# Nanobody swaps against CRISPR-associated endoribonuclease Cas2

Target, Cas2: MFVILVYDVKAKRNNKILKTCRKYLRHVQKSVFEGNLTEAKLKRLKNELKKISNEKEDSIIIYRFETLKYSSKEVLGTYEEDSVFL

Starting nanobody, numbered sequentially along the chain: QVQLQESGGGLVQPGGSLRLSCAASGFTIGDYGMSWVRQAPGEGREWVSYIRPGRDITYYARSVKGRFTIARDNVKNTLYLLMDSLKSDDTAVYYCARHDIDTKRLKVTLHWGQGTQVTVSS

Here is the predicted structure of the unmutated complex.
């Protein structure tokens, strides 16, 4: 699947989040990553990000682009917006 | 004003080829991530391919990888989808889409074109 990952994290954790995302995805612009992932690799990335992020202070949003449906997003941390149509 | 106009669709037999074009106006196509997305009759929209801003780094849905090629011509401000080895399952309206990324709101949205019909039928 193709994913776009965007984040807003505290400055003290930014380097670690960036380095972790770079292991799985390509850096496109500040706080934006993209690329192809398997379900297994996406699960691994999410688990790593959970370990290094702060649920109360950080927001990490993963937009998934799939061959069957085009409307999923995943939130790590705080985010109160409605679902976004892609 | 931002506009995307697809063309090049048509009727083709299985195994055939088509080249879709998406003429962009109101923005520089190389500055944005661009996708092709398709919608079969009675179905939701399916992502097909993506090309990143700036560099020609491309991604494909598993169902089209090896058969379709996304390309961009920055001089003509036009996006292409080269489709080979077409199958009946490829029958759909094909849309060009610009990715709009709002990093402050953490939102990715798409600006859509009008679509062009591709029909693969014997």
């Amino acid at each position: 699947m193709f994913v776009i990952l965007v984040y807003d994290v505290k400055a003290k954790r930014n380097n670690k989040i960036l380095k972790t995302c770079r292991k799985y995805l390509r850096h496109v612009q500040k706080s934006v990553f993209e690329g192809n992932l398997t379900e297994a690799k996406l699960k691994r990335l999410k688990n790593e990000l959970k370990k290094i992020s702060n649920e109360k202070e950080d927001s990490i949003i993963i937009y998934r682009f799939e061959t069957l449906k085009y409307s999923s997003k995943e939130v790590l941390g705080t985010y109160e917006e409605d679902s976004v149509f892609l | 004003q931002v506009q995307l106009q697809e063309s090049g669709g048509g009727l083709v037999q299985p195994g055939g080829s088509l080249r879709l074009s998406c003429a962009a106006s109101g923005f520089t196509i190389g500055d944005y991530g661009m996708s092709w997305v398709r919608q079969a009759p009675g179905e939701g929209r399916e992502w097909v391919s993506y090309i990143r801003p700036g560099r020609d780094i491309t991604y494909y849905a598993r169902s089209v990888k090896g058969r379709f090629t996304i390309a961009r011509d920055n001089v003509k401000n036009t996006l292409y989808l080269l489709m080979d080895s077409l199958k009946s399952d490829d029958t759909a309206v094909y849309y060009c889409a610009r990715h709009d990324i709002d990093t402050k709101r953490l939102k990715v949205t798409l600006h859509w074109g009008q679509g062009t019909q591709v029909t693969v039928s014997s």

All structures and outcomes here are computed predictions, not measurements of binding.

## Trial 1: alanine in place of both Thr103 and Thr109

This variant scores level with the starting design, which is retained. In the binder's CDR3 loop, residue 103 grazes target Gln29, Lys30 and Val32 with either side chain. Residue 109 loses a faint contact with target Val84, and binder Trp112 leaves target Leu86. Neither threonine appears to contribute much.

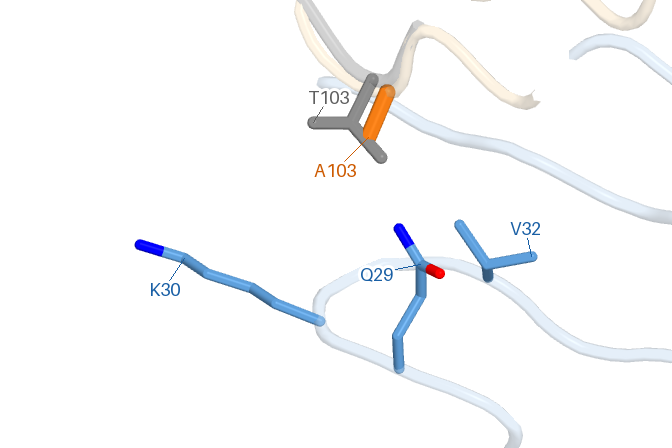
Alanine (orange) in place of Thr103 (gray), with target Gln29, Lys30 and Val32 (blue). These views use one predicted model apiece and draw its polar contacts as dashes; the description keeps to bonds found in a majority of the models.

## Trial 2: serine in place of Pro53

The modelled interface improves, and the swap is carried forward. This CDR2 position stops resting on target Val28, but target Glu34 gains a salt bridge with binder Arg52 and a hydrogen bond with binder Tyr59. Removing the rigid proline may let these neighbours settle around the acid.

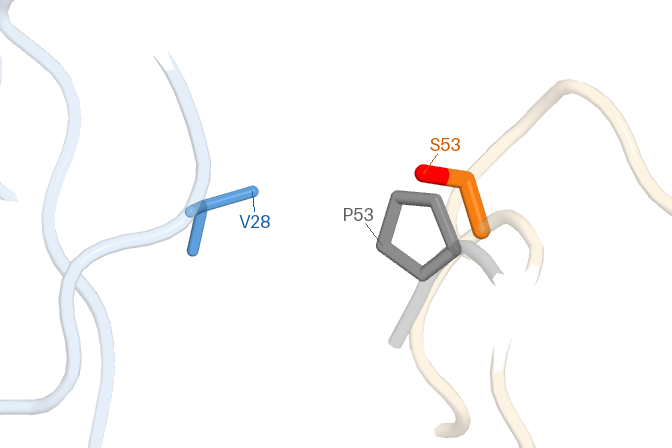
Serine in place of Pro53, with target Val28.

## Trial 3: tyrosine in place of Gly30, phenylalanine in place of His99

The pair makes little difference and is not kept. Binder residue 30, in CDR1, has no stable contact either way. In CDR3, Phe99 keeps histidine's contact with target Phe65 and also reaches Ile4, without evident benefit.

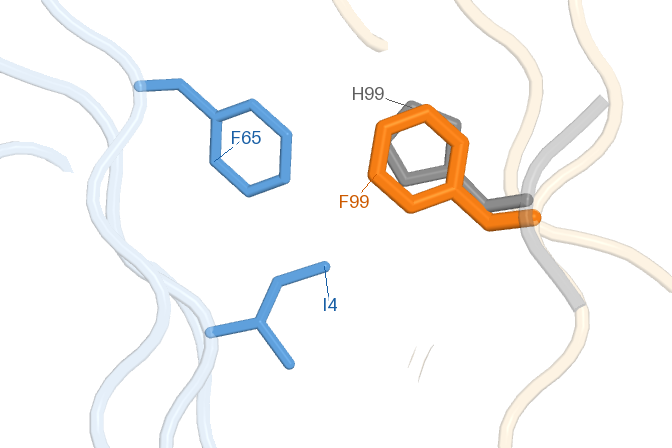
Phenylalanine in place of His99, with target Ile4 and Phe65.

## Trial 4: glutamate in place of Ile57, lysine in place of Ile101

This variant scores far below the best design so far and cannot be placed reliably on Cas2. Beforehand, CDR2's Ile57 only brushes target Arg26, while CDR3's Ile101 lies against target Val32. A charge beside that nonpolar valine may be costly, though either swap could be responsible.

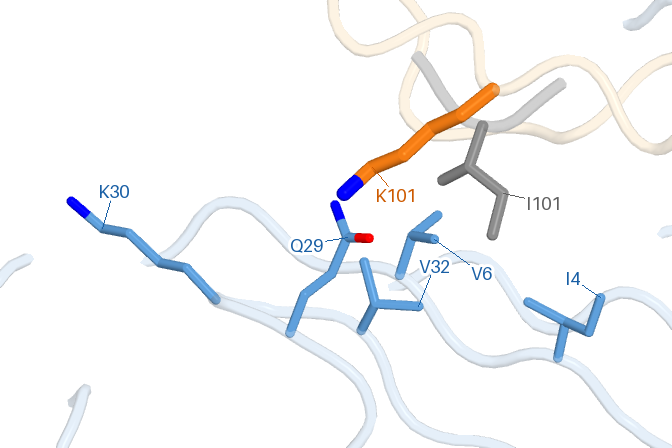
Lysine in place of Ile101, overlaid on the earlier pose, with target Ile4, Val6 and Val32.

## Trial 5: arginine in place of Tyr50, valine in place of Thr109

The modelled interface deteriorates sharply, leaving no dependable binding arrangement. CDR2's Tyr50 normally meets target Phe2 and hydrogen-bonds to Glu34, whereas CDR3's Thr109 has no lasting contact. Losing the aromatic ring and its hydroxyl is the likelier cause.

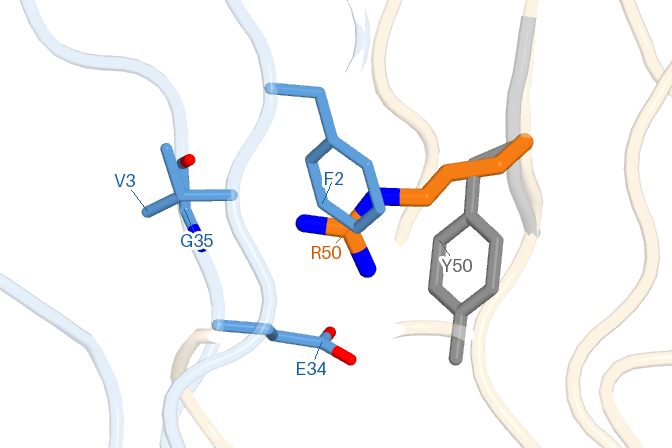
Arginine in place of Tyr50, overlaid on the earlier pose, with target Phe2 and Glu34.

## Trial 6: methionine in place of Ser53, proline in place of Leu106

The pair scores above the best design so far, and both swaps are kept. CDR2's Met53 reaches target Val28. CDR3's Pro106 covers target Val6, Tyr7, Asp8, Ser59 and Ile61 as leucine does, but lacks an amide hydrogen and loses the backbone hydrogen bond to Tyr63.

Binder Thr103 gains contact with target Ser31, while binder Tyr59 and Val108 part from target Glu34 and Ile4, respectively. Added nonpolar contact or a stiffer loop might outweigh these losses.

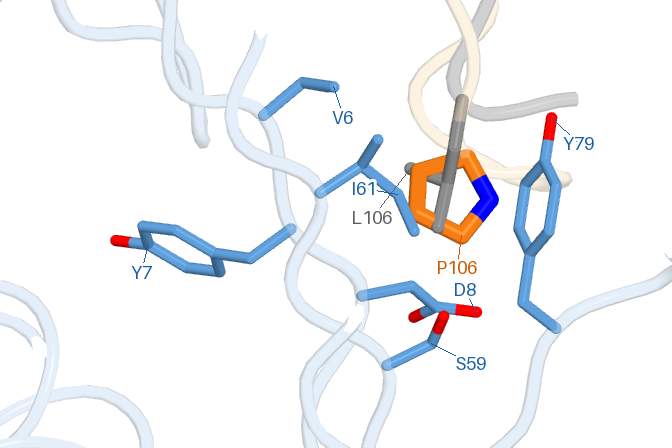
Proline in place of Leu106, with target Val6, Tyr7, Asp8, Ser59 and Ile61.

## Trial 7: glutamate in place of Ile101, leucine in place of Asp102

A large deterioration follows, and the binder's placement becomes uncertain. These CDR3 swaps remove Ile101 from target Val32 and Asp102 from a marginal contact with target Val6. As in trial 4, a charge at 101 may suit this nonpolar spot poorly, but the second swap clouds that reading.

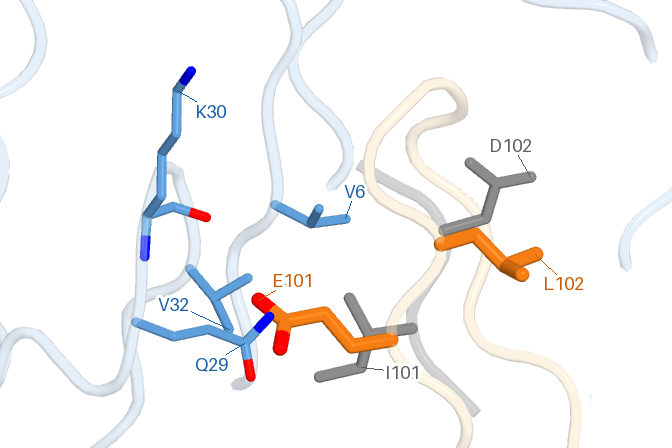
Glutamate in place of Ile101 and leucine in place of Asp102, overlaid on the earlier pose, with target Val6 and Val32.

## Trial 8: arginine in place of Tyr50, glycine in place of Arg52

The result falls far below the best design so far, with no trustworthy model of the complex. CDR2 gives up Tyr50, which contacts target Phe2, Ile4 and Glu34, and Arg52, which touches target Val28 and forms a salt bridge with Glu34. Either loss could matter, and glycine may also loosen the loop.

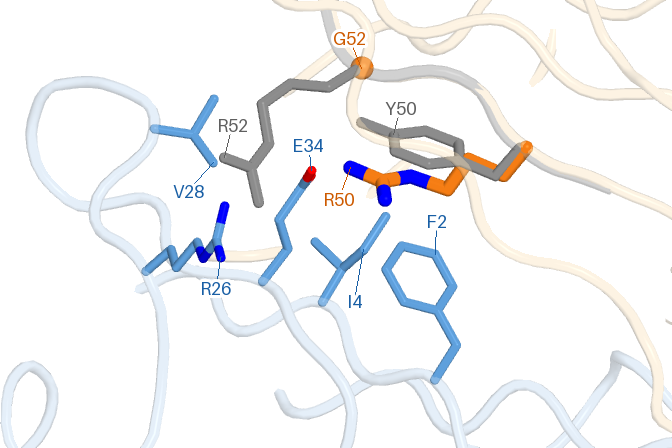
Arginine in place of Tyr50 and glycine in place of Arg52, overlaid on the earlier pose, with target Phe2, Arg26 and Glu34.

## Trial 9: valine in place of Tyr50, leucine in place of Thr109

The modelled interface deteriorates severely, and no reliable pose emerges. Binder Thr109 only skims target Phe85, so suspicion falls on position 50. Valine is hydrophobic, but probably too short to span target Phe2 and Ile4, and its side chain cannot hydrogen-bond to Glu34.

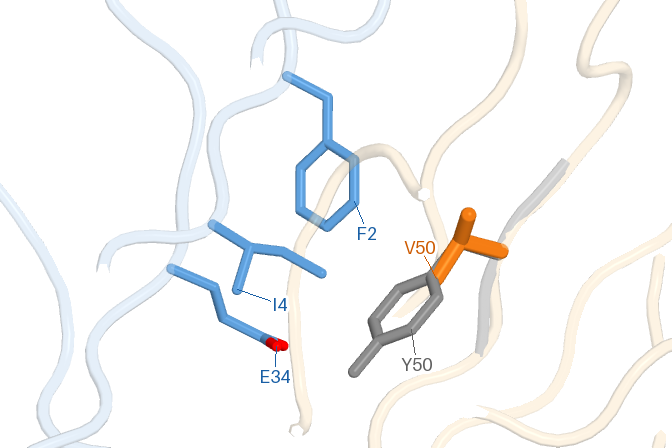
Valine in place of Tyr50, overlaid on the earlier pose, with target Phe2, Ile4 and Glu34.

## Trial 10: tyrosine in place of Arg52, arginine in place of His99

This combination scores far below the best design so far and has no convincing placement. Binder residue 52 can no longer form a salt bridge with target Glu34, and a long cation replaces the binder histidine lying against target Phe65. Their effects cannot be separated.

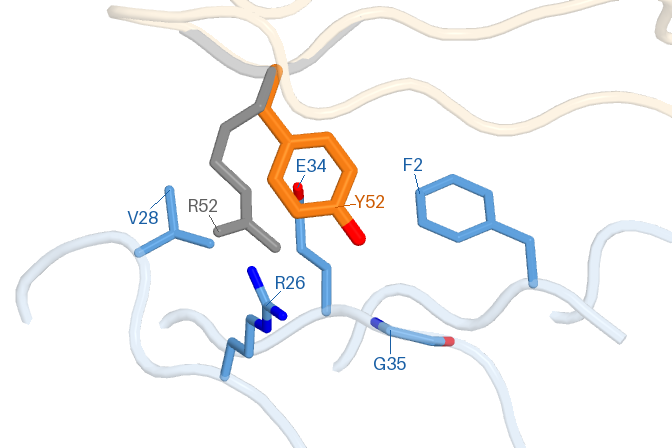
Tyrosine in place of Arg52, overlaid on the earlier pose, with target Arg26, Val28 and Glu34.

## Trial 11: serine in place of Arg52, isoleucine in place of Val108

The modelled interface improves, and both swaps go forward. In CDR2, Arg52 pairs with target Glu34 but sits near the likewise positive Arg26. Small, neutral Ser52 hydrogen-bonds to both, plausibly relieving repulsion.

In CDR3, the larger Ile108 reaches target Ile4 while preserving contact with Tyr63 and Phe85 and the backbone hydrogen bond to Tyr63. Binder Glu46 and Ile57 also settle against target Lys69 and Arg26, respectively. Either swap, or both, may supply the gain.

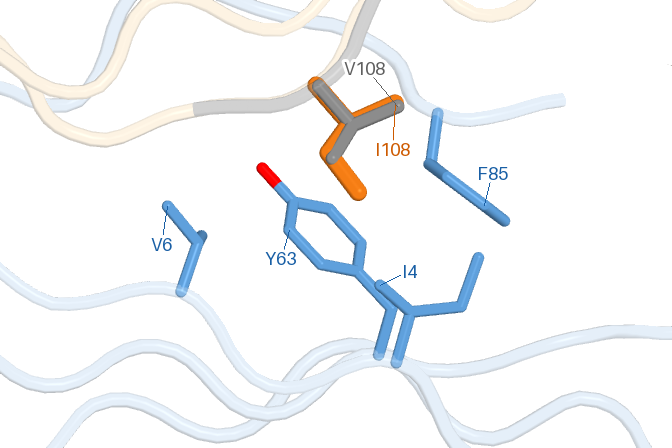
Isoleucine in place of Val108, with target Ile4, Val6, Tyr63 and Phe85.

## Trial 12: leucine in place of Pro106, valine in place of Ile108

Restoring these CDR3 residues scores below the best design so far. Leu106 recovers its backbone hydrogen bond to target Tyr63, but Val108 loses target Phe85. Binder Glu46, Tyr50 and Arg62 also separate from target Lys69, Ile4 and Thr67, respectively. The recovered bond apparently does not offset the looser packing.

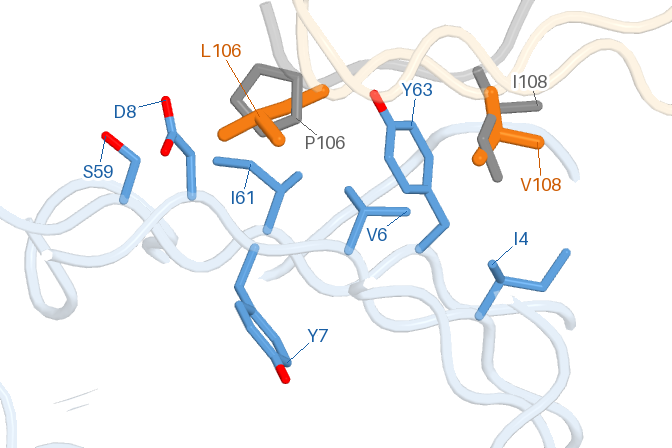
Leucine in place of Pro106 and valine in place of Ile108, with target Ile4, Val6, Ile61 and Tyr63.

## Trial 13: lysine in place of Gly54

The variant roughly ties with the best design so far and is not kept. Neither residue at this CDR2 position engages Cas2 consistently. Framework Glu46 and Arg62 lose their contacts with target Lys69 and Thr67, suggesting that those matter little.

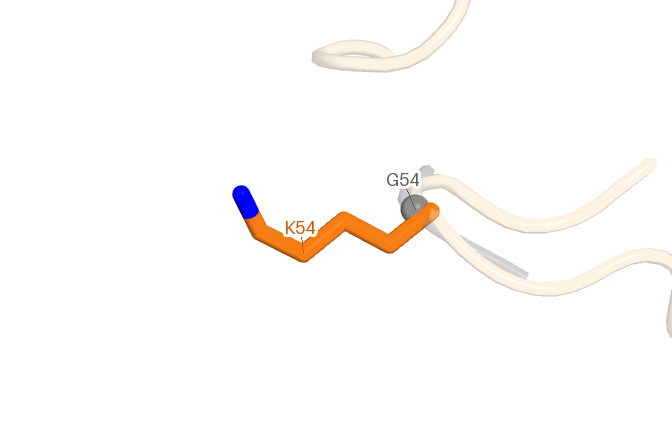
Lysine in place of Gly54, with no target residue near enough to draw.

## Trial 14: leucine in place of both Ser52 and Pro106

Here the modelled interface deteriorates greatly. Binder Leu52 trades hydrogen bonds to target Arg26 and Glu34 for contact with Val28. Binder Leu106 adds target Tyr79 and the backbone bond to Tyr63, while binder Glu46, Tyr50 and Arg62 lose the same contacts as in trial 12. That trial also carries Leu106 but falls less, hinting that a nonpolar residue 52 fits poorly between charged partners.

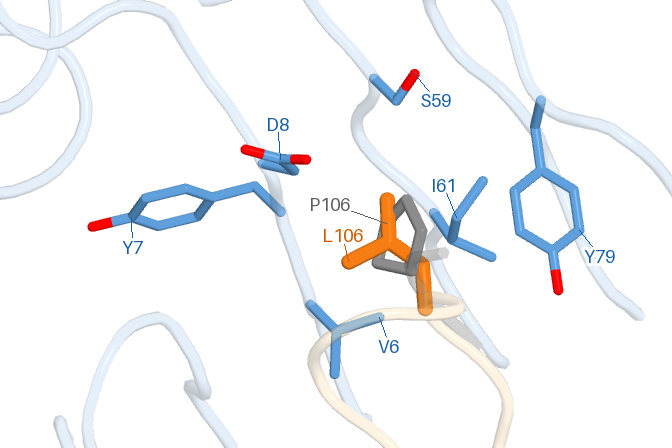
Leucine in place of Pro106, with target Val6, Ile61 and Tyr79.

## Trial 15: valine in place of Tyr50, tyrosine in place of Pro106

The pair lands far below the best design so far, without a credible pose. The binder loses its ring against target Phe2, Ile4 and Glu34, and Tyr106 may crowd the target surface around Val6 and Ile61. Val50 also appears in trial 9, so Tyr106 need not be to blame.

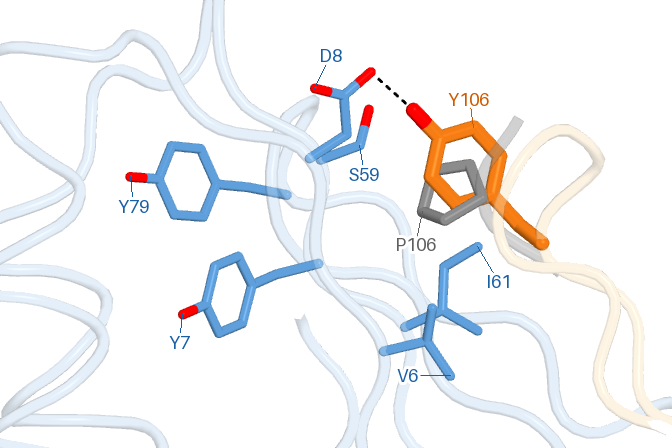
Tyrosine in place of Pro106, with target Val6, Tyr7, Asp8 and Ile61.

## Trial 16: glutamine in place of Ile101, threonine in place of Ile108

The modelled interface deteriorates steeply, and the binder's position is unresolved. Both CDR3 swaps put polar groups at hydrophobic contacts, where Ile101 meets target Val32 and Ile108 meets target Ile4, Tyr63 and Phe85. Burying such groups without partners is probably unfavorable.

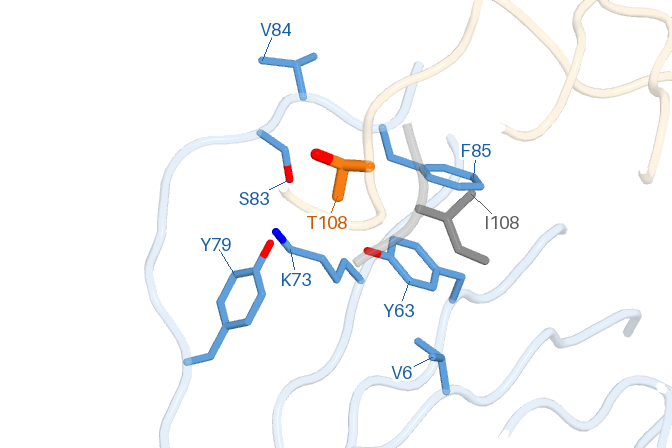
Threonine in place of Ile108, overlaid on the earlier pose, with target Val6, Tyr63 and Phe85.

## Trial 17: leucine in place of Tyr50

This single CDR2 swap scores far below the best design so far, yielding no reliable complex. Hydrophobic bulk alone seems insufficient: leucine offers neither a flat ring for target Phe2 and Ile4 nor a hydroxyl for Glu34.

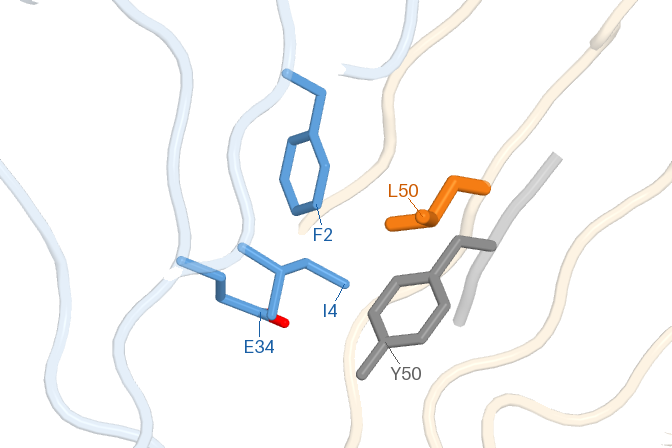
Leucine in place of Tyr50, with target Phe2, Ile4 and Glu34.

## Trial 18: asparagine in place of Ser52, isoleucine in place of Tyr59

With these CDR2 swaps, the modelled interface deteriorates heavily. Asn52 hydrogen-bonds to target Glu34 but no longer to Arg26. Ile59 retains target Phe2 but loses Glu34, Gly35 and Asn36, probably because it lacks the ring's reach. Binder Ile57 gains target Phe2 as binder Trp47 loses it, and binder Tyr50 stops packing against target Glu34.

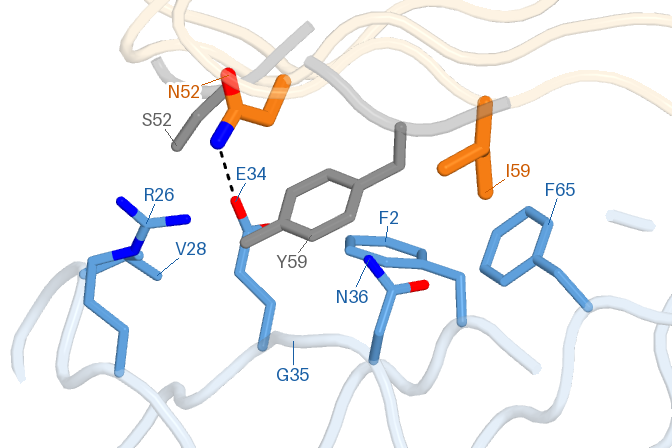
Asparagine in place of Ser52 and isoleucine in place of Tyr59, with target Phe2, Arg26, Glu34 and Asn36.

## Trial 19: threonine in place of Ile108

On its own, this CDR3 swap scores far below the best design so far and leaves the pose in doubt. Threonine is branched like isoleucine and valine, but its hydroxyl likely suits target Ile4, Tyr63 and Phe85 poorly. This could explain trial 16 without any effect from Gln101.

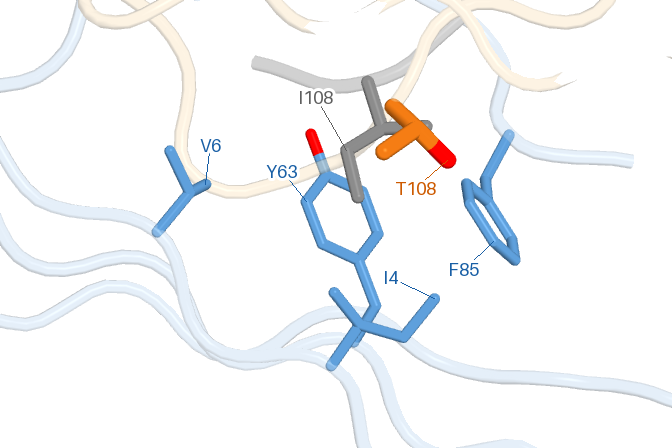
Threonine in place of Ile108, overlaid on the earlier pose, with target Ile4, Val6, Tyr63 and Phe85.

## Final design: Ser52, Met53, Pro106 and Ile108

The overall best comes from trial 11 and scores far above the start, with a confidently predicted interface.

Final nanobody: QVQLQESGGGLVQPGGSLRLSCAASGFTIGDYGMSWVRQAPGEGREWVSYISMGRDITYYARSVKGRFTIARDNVKNTLYLLMDSLKSDDTAVYYCARHDIDTKRPKITLHWGQGTQVTVSS

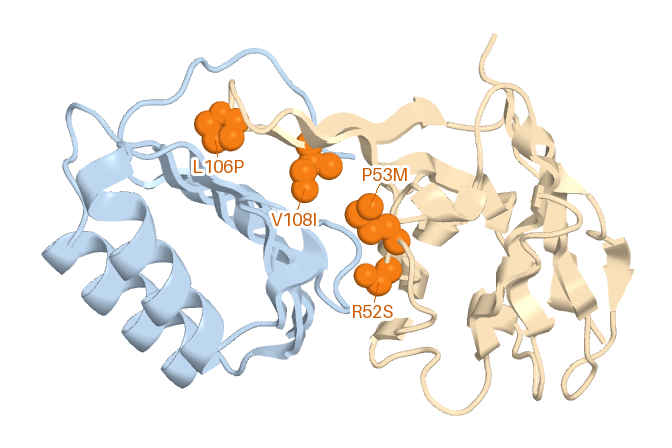
The final complex, with Cas2 pale blue, the nanobody pale orange and side chains that differ from the start as orange spheres.

## What Cas2 wants from a binder

The predictions most clearly favor tyrosine at binder position 50, against target Phe2, Ile4 and Glu34, and a branched hydrophobic residue at 108, against target Ile4, Tyr63 and Phe85. Single swaps support both.

Paired swaps more tentatively favor a small hydrogen-bonding serine at binder position 52, bridging target Arg26 and Glu34, with methionine beside it at 53. They also point to the binder keeping tyrosine at 59, a ring at 99 facing target Phe65, isoleucine at 101 facing target Val32, and compact proline at 106 near target Val6 and Ile61.

On the binder, the predictions disfavor replacing Tyr50 or making 108 polar and, less certainly, charging 101, putting arginine at 99 or making 52 hydrophobic.